# Designing a minibinder against a PemK/MazF family toxin

The target is a type II toxin-antitoxin system PemK/MazF family toxin from Aerococcaceae.

Target sequence: MVKQFDIAVIDLDPARGHEKGKTRPVLIVNNEMMTESAGFVWAMPITERPAKYPMDLKLKTEKNAVQGIIDTVQIRCLDYDNRNGRVVDHLVEDLHQDVLDTIMAHIDPEFPQKYTTVHQIMG

Starting binder sequence: SSEEDEEDREEDRRAFRRIRRRVKRMIRREDLTPETIAEVLEEMDEAFETVLNRPNLTYDHYVEMQLAYAKLDRMLRKGVKAQRAAAAAQ

A model of the two together, with the target as the first chain:
Amino acid sequence: MVKQFDIAVIDLDPARGHEKGKTRPVLIVNNEMMTESAGFVWAMPITERPAKYPMDLKLKTEKNAVQGIIDTVQIRCLDYDNRNGRVVDHLVEDLHQDVLDTIMAHIDPEFPQKYTTVHQIMG
Amino acid sequence: SSEEDEEDREEDRRAFRRIRRRVKRMIRREDLTPETIAEVLEEMDEAFETVLNRPNLTYDHYVEMQLAYAKLDRMLRKGVKAQRAAAAAQ
């Protein structure tokens, strides 16, 4: 079963408008319990372009099998088992929180201040 | 003008870089106390409020500064944890 922060090659077609299509690498970002329960993944396409935007994450992987940047805006909900997906790499642990923070920055207008926690661990 | 807008964005980046240098010094000196953390959080909040109040705020710059703030919070939490671990080992 595909796991959070796996990098998989998957068929993204059909696509419409500015949506990325074709078979390409993606980063799996959802927790495993969602996939186990609902049968879907949330995935971000990986594209081979220079980093241009601050939310572009420079990809660093454990096997160096995939290069490029993570397109954090184009998160997709996909039926992984029916899209010819195969895991080819894993995102390095050092980038896991950066991915999660970027998702939150796109979702919650109170991020990061509502989620600042250093004061909670002060004695 | 677009040149003035970019100067504003660079000013915001410089403010956060100054705070980052302060946080690095605090961590190095093991100077993470409730008082020093409260001071740096106030500086972070003030710098972020300046970003939010810019009339020329773009989505890209907004996200950039959100991530800069979040990274400083992570540095502080990691520093506190390391400082406590060092104290407990004595």

Nothing here rests on measurement; all structures and outcomes are computed predictions.

## Helix 3 and the loop before helix 2

Should Arg84Gln go into the affinity-maturation round? Binder Arg84, late in helix 3, hydrogen-bonds to the backbone of target Ile121 and rests against target Met122.

Prediction: Optional; binding seems unaffected. The shorter glutamine gives up both contacts and only grazes Ile121, which suggests that they contribute little. The starting design remains the parent, the design on which the next mutant is built.

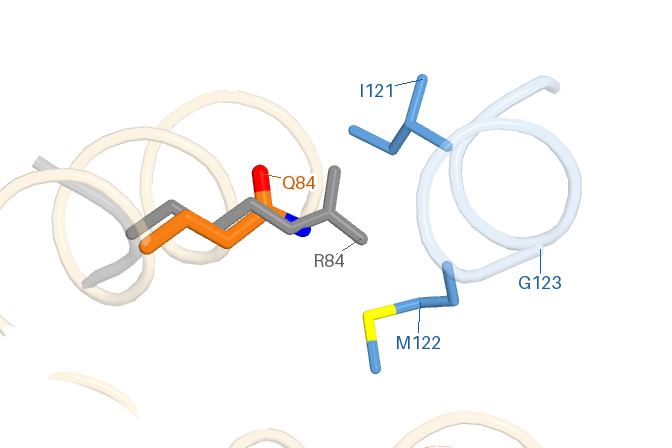
Arg84Gln beside target Ile121, Met122 and Gly123, with the old side chain in gray, the new one in orange and target residues in blue. These views use one predicted model apiece and draw its polar contacts as dashes; the text counts only contacts that most of the models share.

Is it true that Gln66Leu binds more poorly than the parent? Binder Gln66 lies against target Ala105, Phe111 and Pro112 and hydrogen-bonds to the backbone of Phe111.

Prediction: Yes, modelled binding is weaker, and Gln66 stays. Leucine touches the same residues but cannot make the hydrogen bond, and binder Asp45 loses its bond to target Gln113. Leucine probably adds too little packing to repay the lost polar contacts.

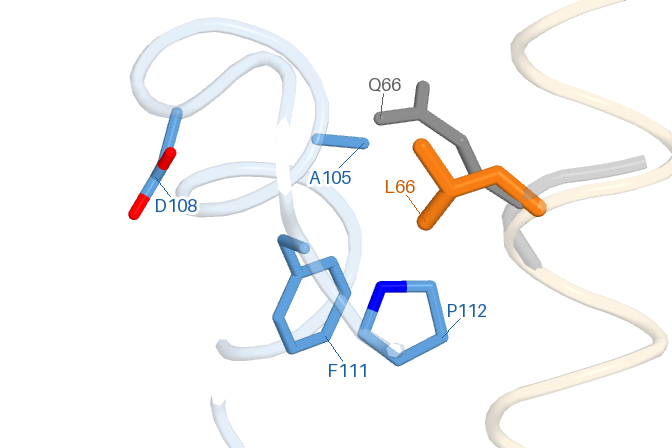
Gln66Leu among target Ala105, Asp108, Phe111 and Pro112.

Is there any binding penalty from Glu64Lys? Binder Glu64 leans on target Pro54.

Prediction: None is expected, and no bonus either. Lysine meets target Asp56 instead of Pro54. Opposite charges at an exposed site often gain little because water competes for them, which may apply here. The parent keeps Glu64.

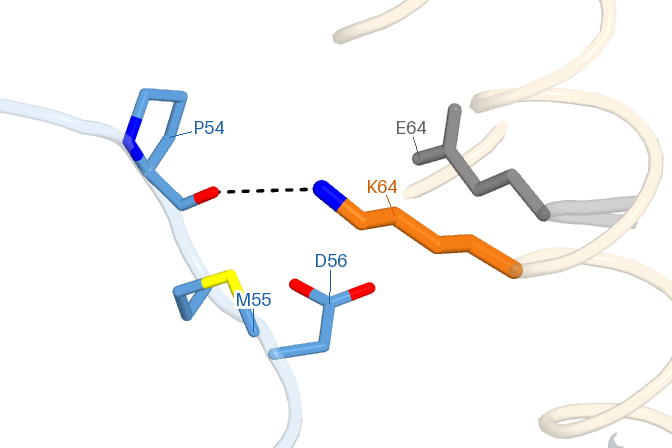
Glu64Lys near target Pro54, Met55 and Asp56.

Does Leu32Ile belong in the next design? Binder Leu32 sits in a loop and only brushes target Met122.

Prediction: It is optional, with computed binding about level. Isoleucine makes the same glancing contact, so the change in branching seems to offer the target nothing new. It is not carried forward.

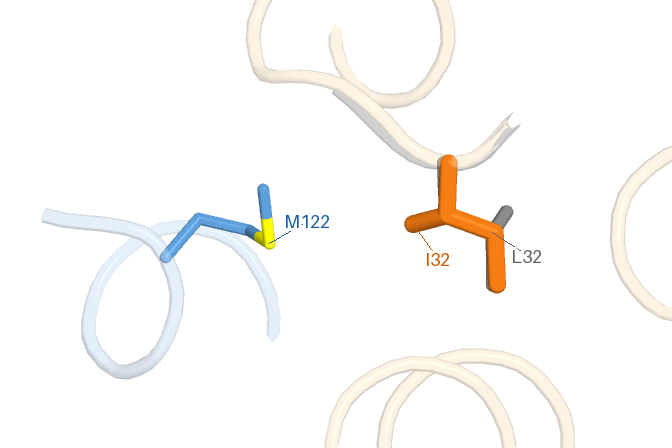
Leu32Ile with target Met122.

Would a colleague be justified in expecting Gln66Phe to weaken binding? It replaces the binder glutamine that contacts target Ala105, Phe111 and Pro112 and bonds to the Phe111 backbone.

Prediction: No, this mutant is predicted to bind more strongly and becomes the parent. The ring keeps those packing partners and reaches target Met104. Binder Tyr62 also settles against target Ala105 and Pro109, bonding to the Ala105 backbone. Like leucine, phenylalanine forfeits the hydrogen bond to Phe111, but it probably fills this nonpolar patch well enough to outweigh that and some contacts lost along binder helix 2.

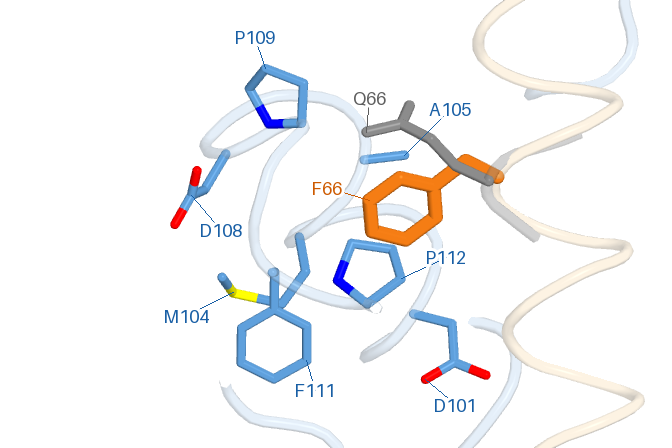
Gln66Phe amid target residues including Met104, Ala105, Phe111 and Pro112.

Does Ala82Arg carry a binding penalty? Binder Ala82, on helix 3, has no lasting contact with the target.

Prediction: Neither a penalty nor a bonus is expected. Arginine finds no steady partner either, so the position apparently lies outside the interface. Ala82 stays.

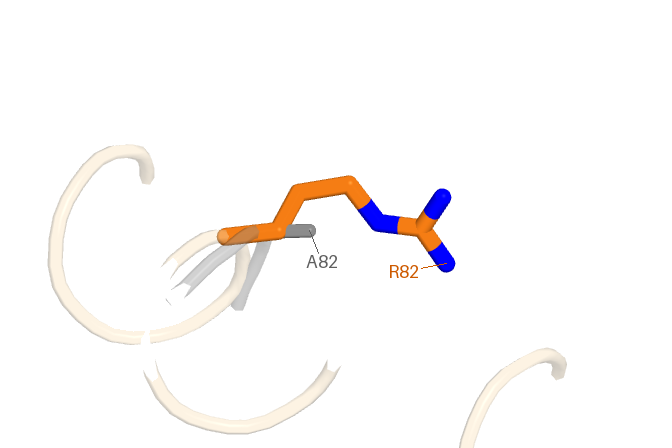
Ala82Arg, with no target residue near enough to be drawn.

## Helix 2 and the target's C-terminal stretch

Should Ile37Leu be taken forward? In the parent, binder Ile37 rests on target Met122.

Prediction: It could be, but modelled binding hardly moves, and the parent is unchanged. Leucine preserves the Met122 contact, so either nonpolar side chain of this size seems to serve.

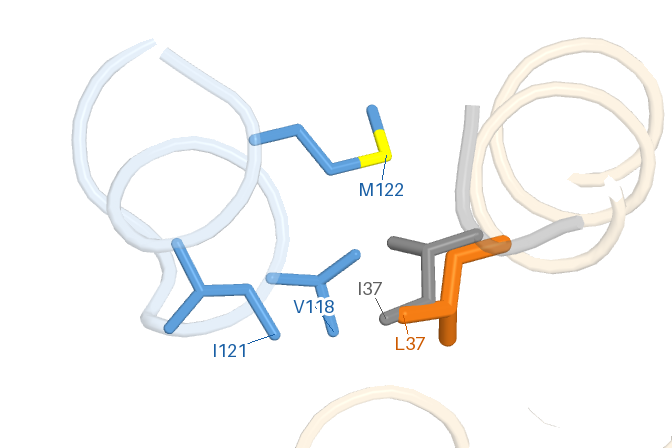
Ile37Leu facing target Val118, Ile121 and Met122.

Is the Phe48Tyr mutant a poorer binder than the parent? The ring of binder Phe48 lies on target Pro112.

Prediction: No, computed binding is stronger, and Tyr48 joins the parent. The ring still covers Pro112 and now touches target Gln113, while the residue gains a hydrogen bond to the backbone of target Pro109. Binder Glu49 also bonds to Gln113. The likely benefit is that the hydroxyl adds a polar anchor without sacrificing aromatic packing.

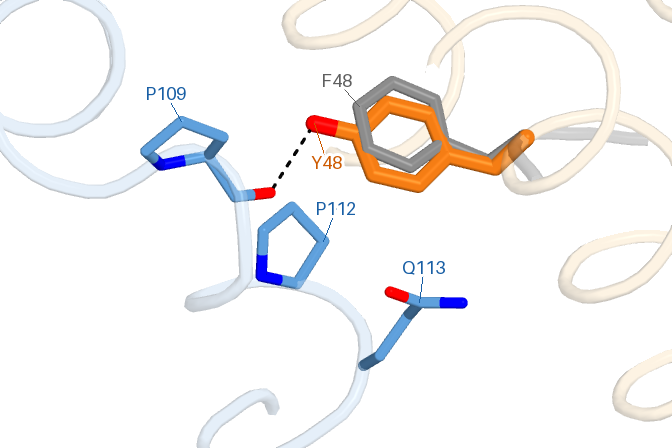
Phe48Tyr beside target Pro109, Pro112 and Gln113.

Is there a cost to Ile37Asp? Binder Ile37 is in contact with target Met122.

Prediction: Yes, a large predicted penalty, so Ile37 stays. Aspartate leaves Met122 and scarcely reaches target Ile121. Elsewhere, binder Tyr48 loses its packing on target Pro112, and binder Asp73 lets go of target Val118. A short, charged side chain is costly to strip of water and probably suits these greasy neighbours poorly.

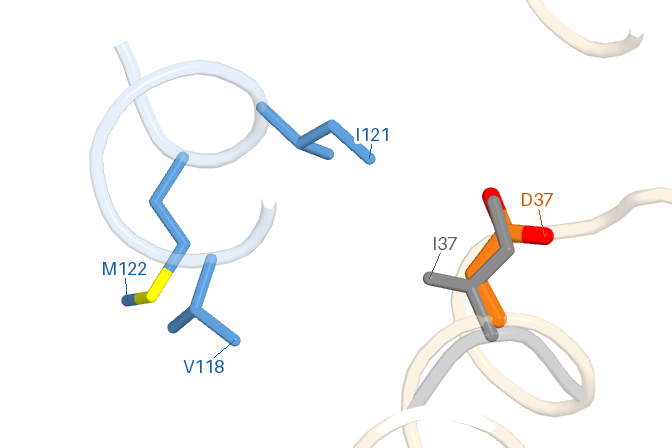
Ile37Asp facing target Val118, Ile121 and Met122.

Is Leu41Met worth including in affinity maturation? Binder Leu41 nestles against target Val118, His119 and Met122.

Prediction: Optional; expected binding is much the same, and Leu41 remains. Methionine keeps Val118 and exchanges the other partners for target Thr117. This looks like an even trade between nonpolar side chains.

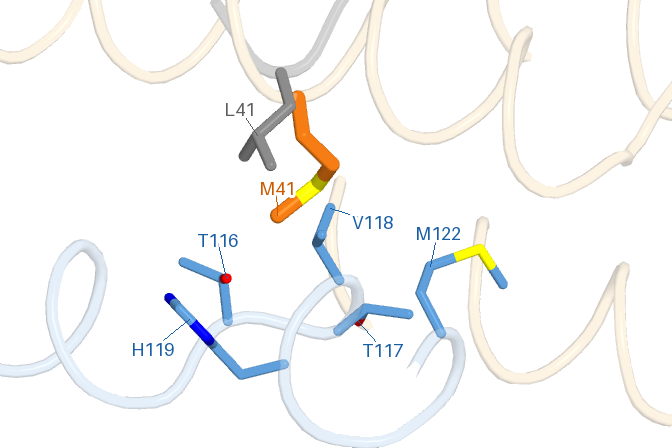
Leu41Met with target Thr116, Thr117, Val118, His119 and Met122.

Is it true that Glu64Asp loosens binding? Binder Glu64, back on helix 3, touches target Pro54.

Prediction: No, modelled binding is comparable. The shorter acid still reaches Pro54, although binder Asp45 loses a hydrogen bond to target His119. With lysine also tolerated, neither length nor charge seems critical at position 64. The parent stands.

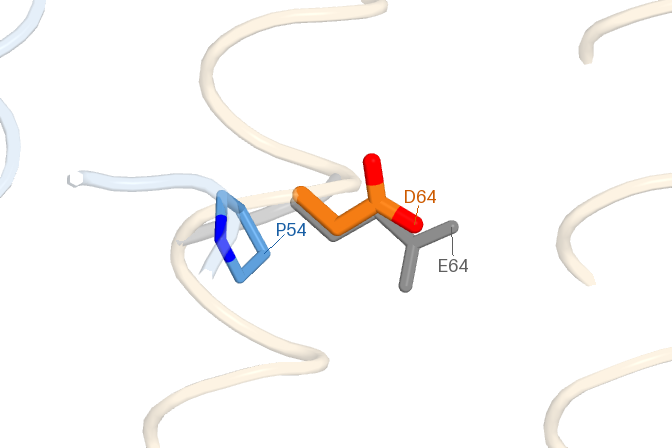
Glu64Asp next to target Pro54.

Any binding penalty from Leu41His? The binder leucine contacts target Val118, His119 and Met122.

Prediction: None is computed, nor any bonus, so Leu41 is kept. Histidine lies along target Thr116, Thr117 and Val118 and hydrogen-bonds to Thr116. Meanwhile, binder Asp45 and Asp73 lose their bonds to target His119 and Val118, respectively. The gains and losses plausibly cancel.

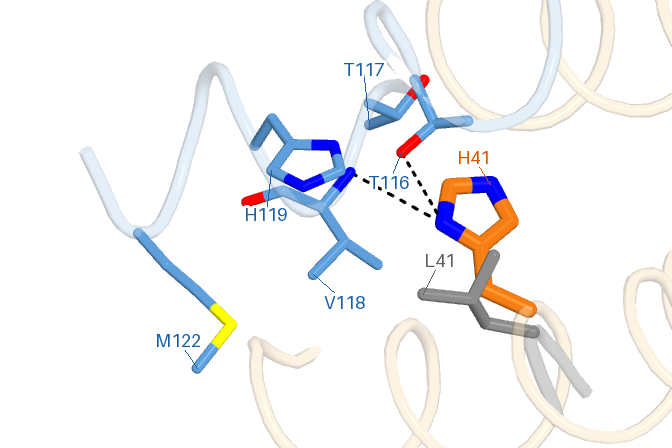
Leu41His with target Thr116, Thr117, Val118, His119 and Met122.

Should Glu49Arg enter the design? Binder Glu49 hydrogen-bonds to target Gln113.

Prediction: Yes; it is predicted to boost binding, and this mutant becomes the parent. Arginine only skims Gln113, so its own contacts do not explain the gain. Farther along helix 2, binder Pro34 meets target Met122 and binder Ile37 adds target Val118 and Ile121, while contacts with target His119 disappear. The helix may seat better, or the charge reversal may suit the target's net negative charge.

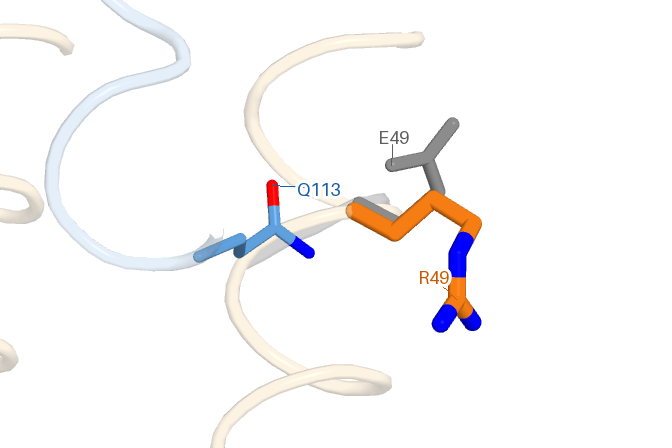
Glu49Arg near target Gln113.

## Helix 3 against the target's Pro54 loop and Ala105 helix

Does Tyr59Leu bind less well than the parent? Binder Tyr59 sits against target Met55 and His106 and hydrogen-bonds to that histidine.

Prediction: Yes, weaker binding is expected, and Tyr59 is retained. Leucine loses Met55 and the hydrogen bond, keeping only a faint contact with His106. Binder Asp60 and Val63 also slip off target Pro54. Bridging the target's loop and helix probably depends on tyrosine's reach, its hydroxyl or both.

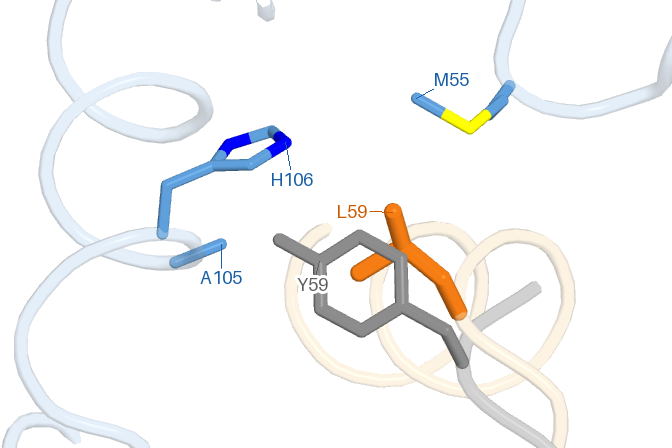
Tyr59Leu beside target Met55, Ala105 and His106.

Does binding pay a price for Asp60Phe? Binder Asp60 abuts target Pro54.

Prediction: Yes, there is a modelled penalty, and Asp60 stays. The ring spreads over target Tyr53, Pro54 and Met55, yet distant binder Asp73 loses a hydrogen bond to target Thr116. The local contacts do not account for the result, though the extra bulk may shift how helix 3 lies.

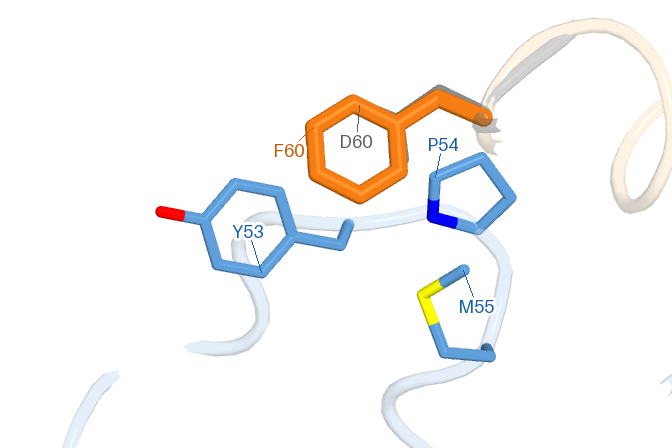
Asp60Phe against target Tyr53, Pro54 and Met55.

Should affinity maturation include Leu67Val? Binder Leu67 presses against target Asp101.

Prediction: No; it is expected to undermine binding severely, and the parent keeps Leu67. Valine hardly reaches target Asp101 or Thr102, and binder Asp60 and Val63 move off target Pro54. Valine is shorter and less favorable in a helix, and either property could contribute to a loss larger than leucine's modest contact would suggest.

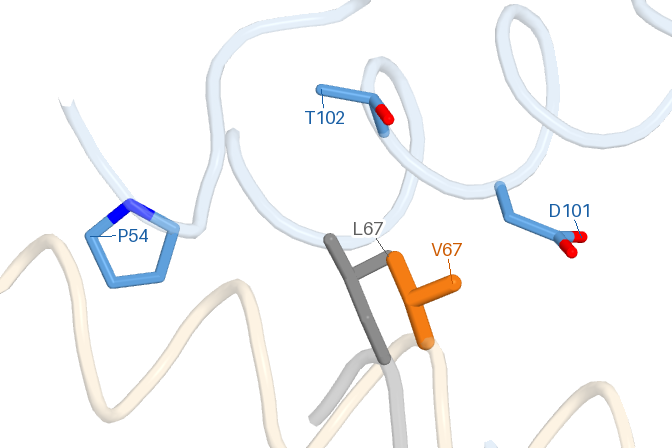
Leu67Val with target Pro54, Asp101 and Thr102.

Is it fair to expect poorer binding from Phe66Leu? Binder Phe66 fits among target Met104, Ala105, Phe111 and Pro112.

Prediction: Yes, computed binding falls, so Phe66 remains. Leucine no longer reaches Met104, and binder Tyr48 and Tyr62 lose their hydrogen bonds to the target backbone. Leucine trails both glutamine and phenylalanine here, probably because it offers neither the polar bond of one nor the bulk of the other.

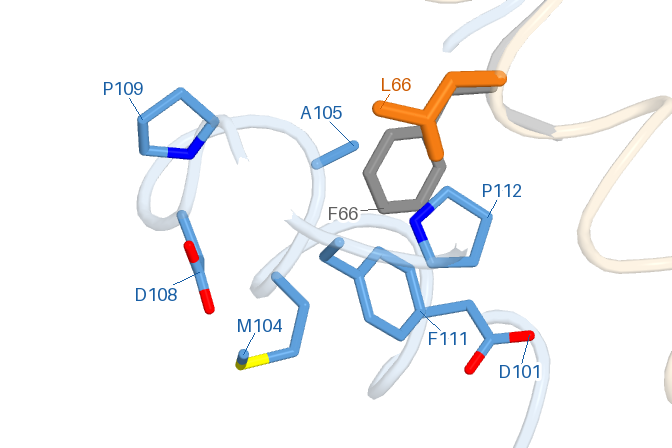
Phe66Leu amid target residues including Met104, Ala105, Phe111 and Pro112.

## The whole interface

The best design is Phe48Tyr/Glu49Arg/Gln66Phe. It is predicted to bind far better than the starting design, and its interface is modelled with confidence.

Final binder sequence: SSEEDEEDREEDRRAFRRIRRRVKRMIRREDLTPETIAEVLEEMDEAYRTVLNRPNLTYDHYVEMFLAYAKLDRMLRKGVKAQRAAAAAQ

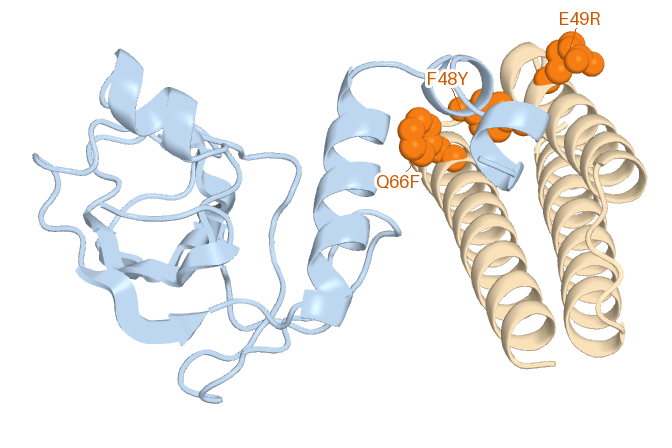
The final complex, with the target in pale blue, the binder in pale orange and the Phe48Tyr/Glu49Arg/Gln66Phe side chains as orange spheres.

The predictions favor a binder that presents aromatic side chains to the target between Met104 and Pro112. Binder Phe66 fills the nonpolar patch, while binder Tyr48, Tyr59 and Tyr62 combine packing with hydrogen bonds to the target's Pro109 backbone, His106 and Ala105 backbone, respectively.

Around this centre, they favor leucine at binder position 67, arginine over glutamate at 49, and isoleucine or leucine at 37, facing target Met122. Binder Arg74 forms salt bridges with target Asp98 and Asp101, though no mutant tests their worth. Binder positions 32, 41, 64, 82 and 84 tolerate the substitutions tried.

The predictions weigh most heavily against aspartate at binder position 37 and valine at 67. They also disfavor leucine at 59 or 66, and phenylalanine at 60 even though it touches more of the target.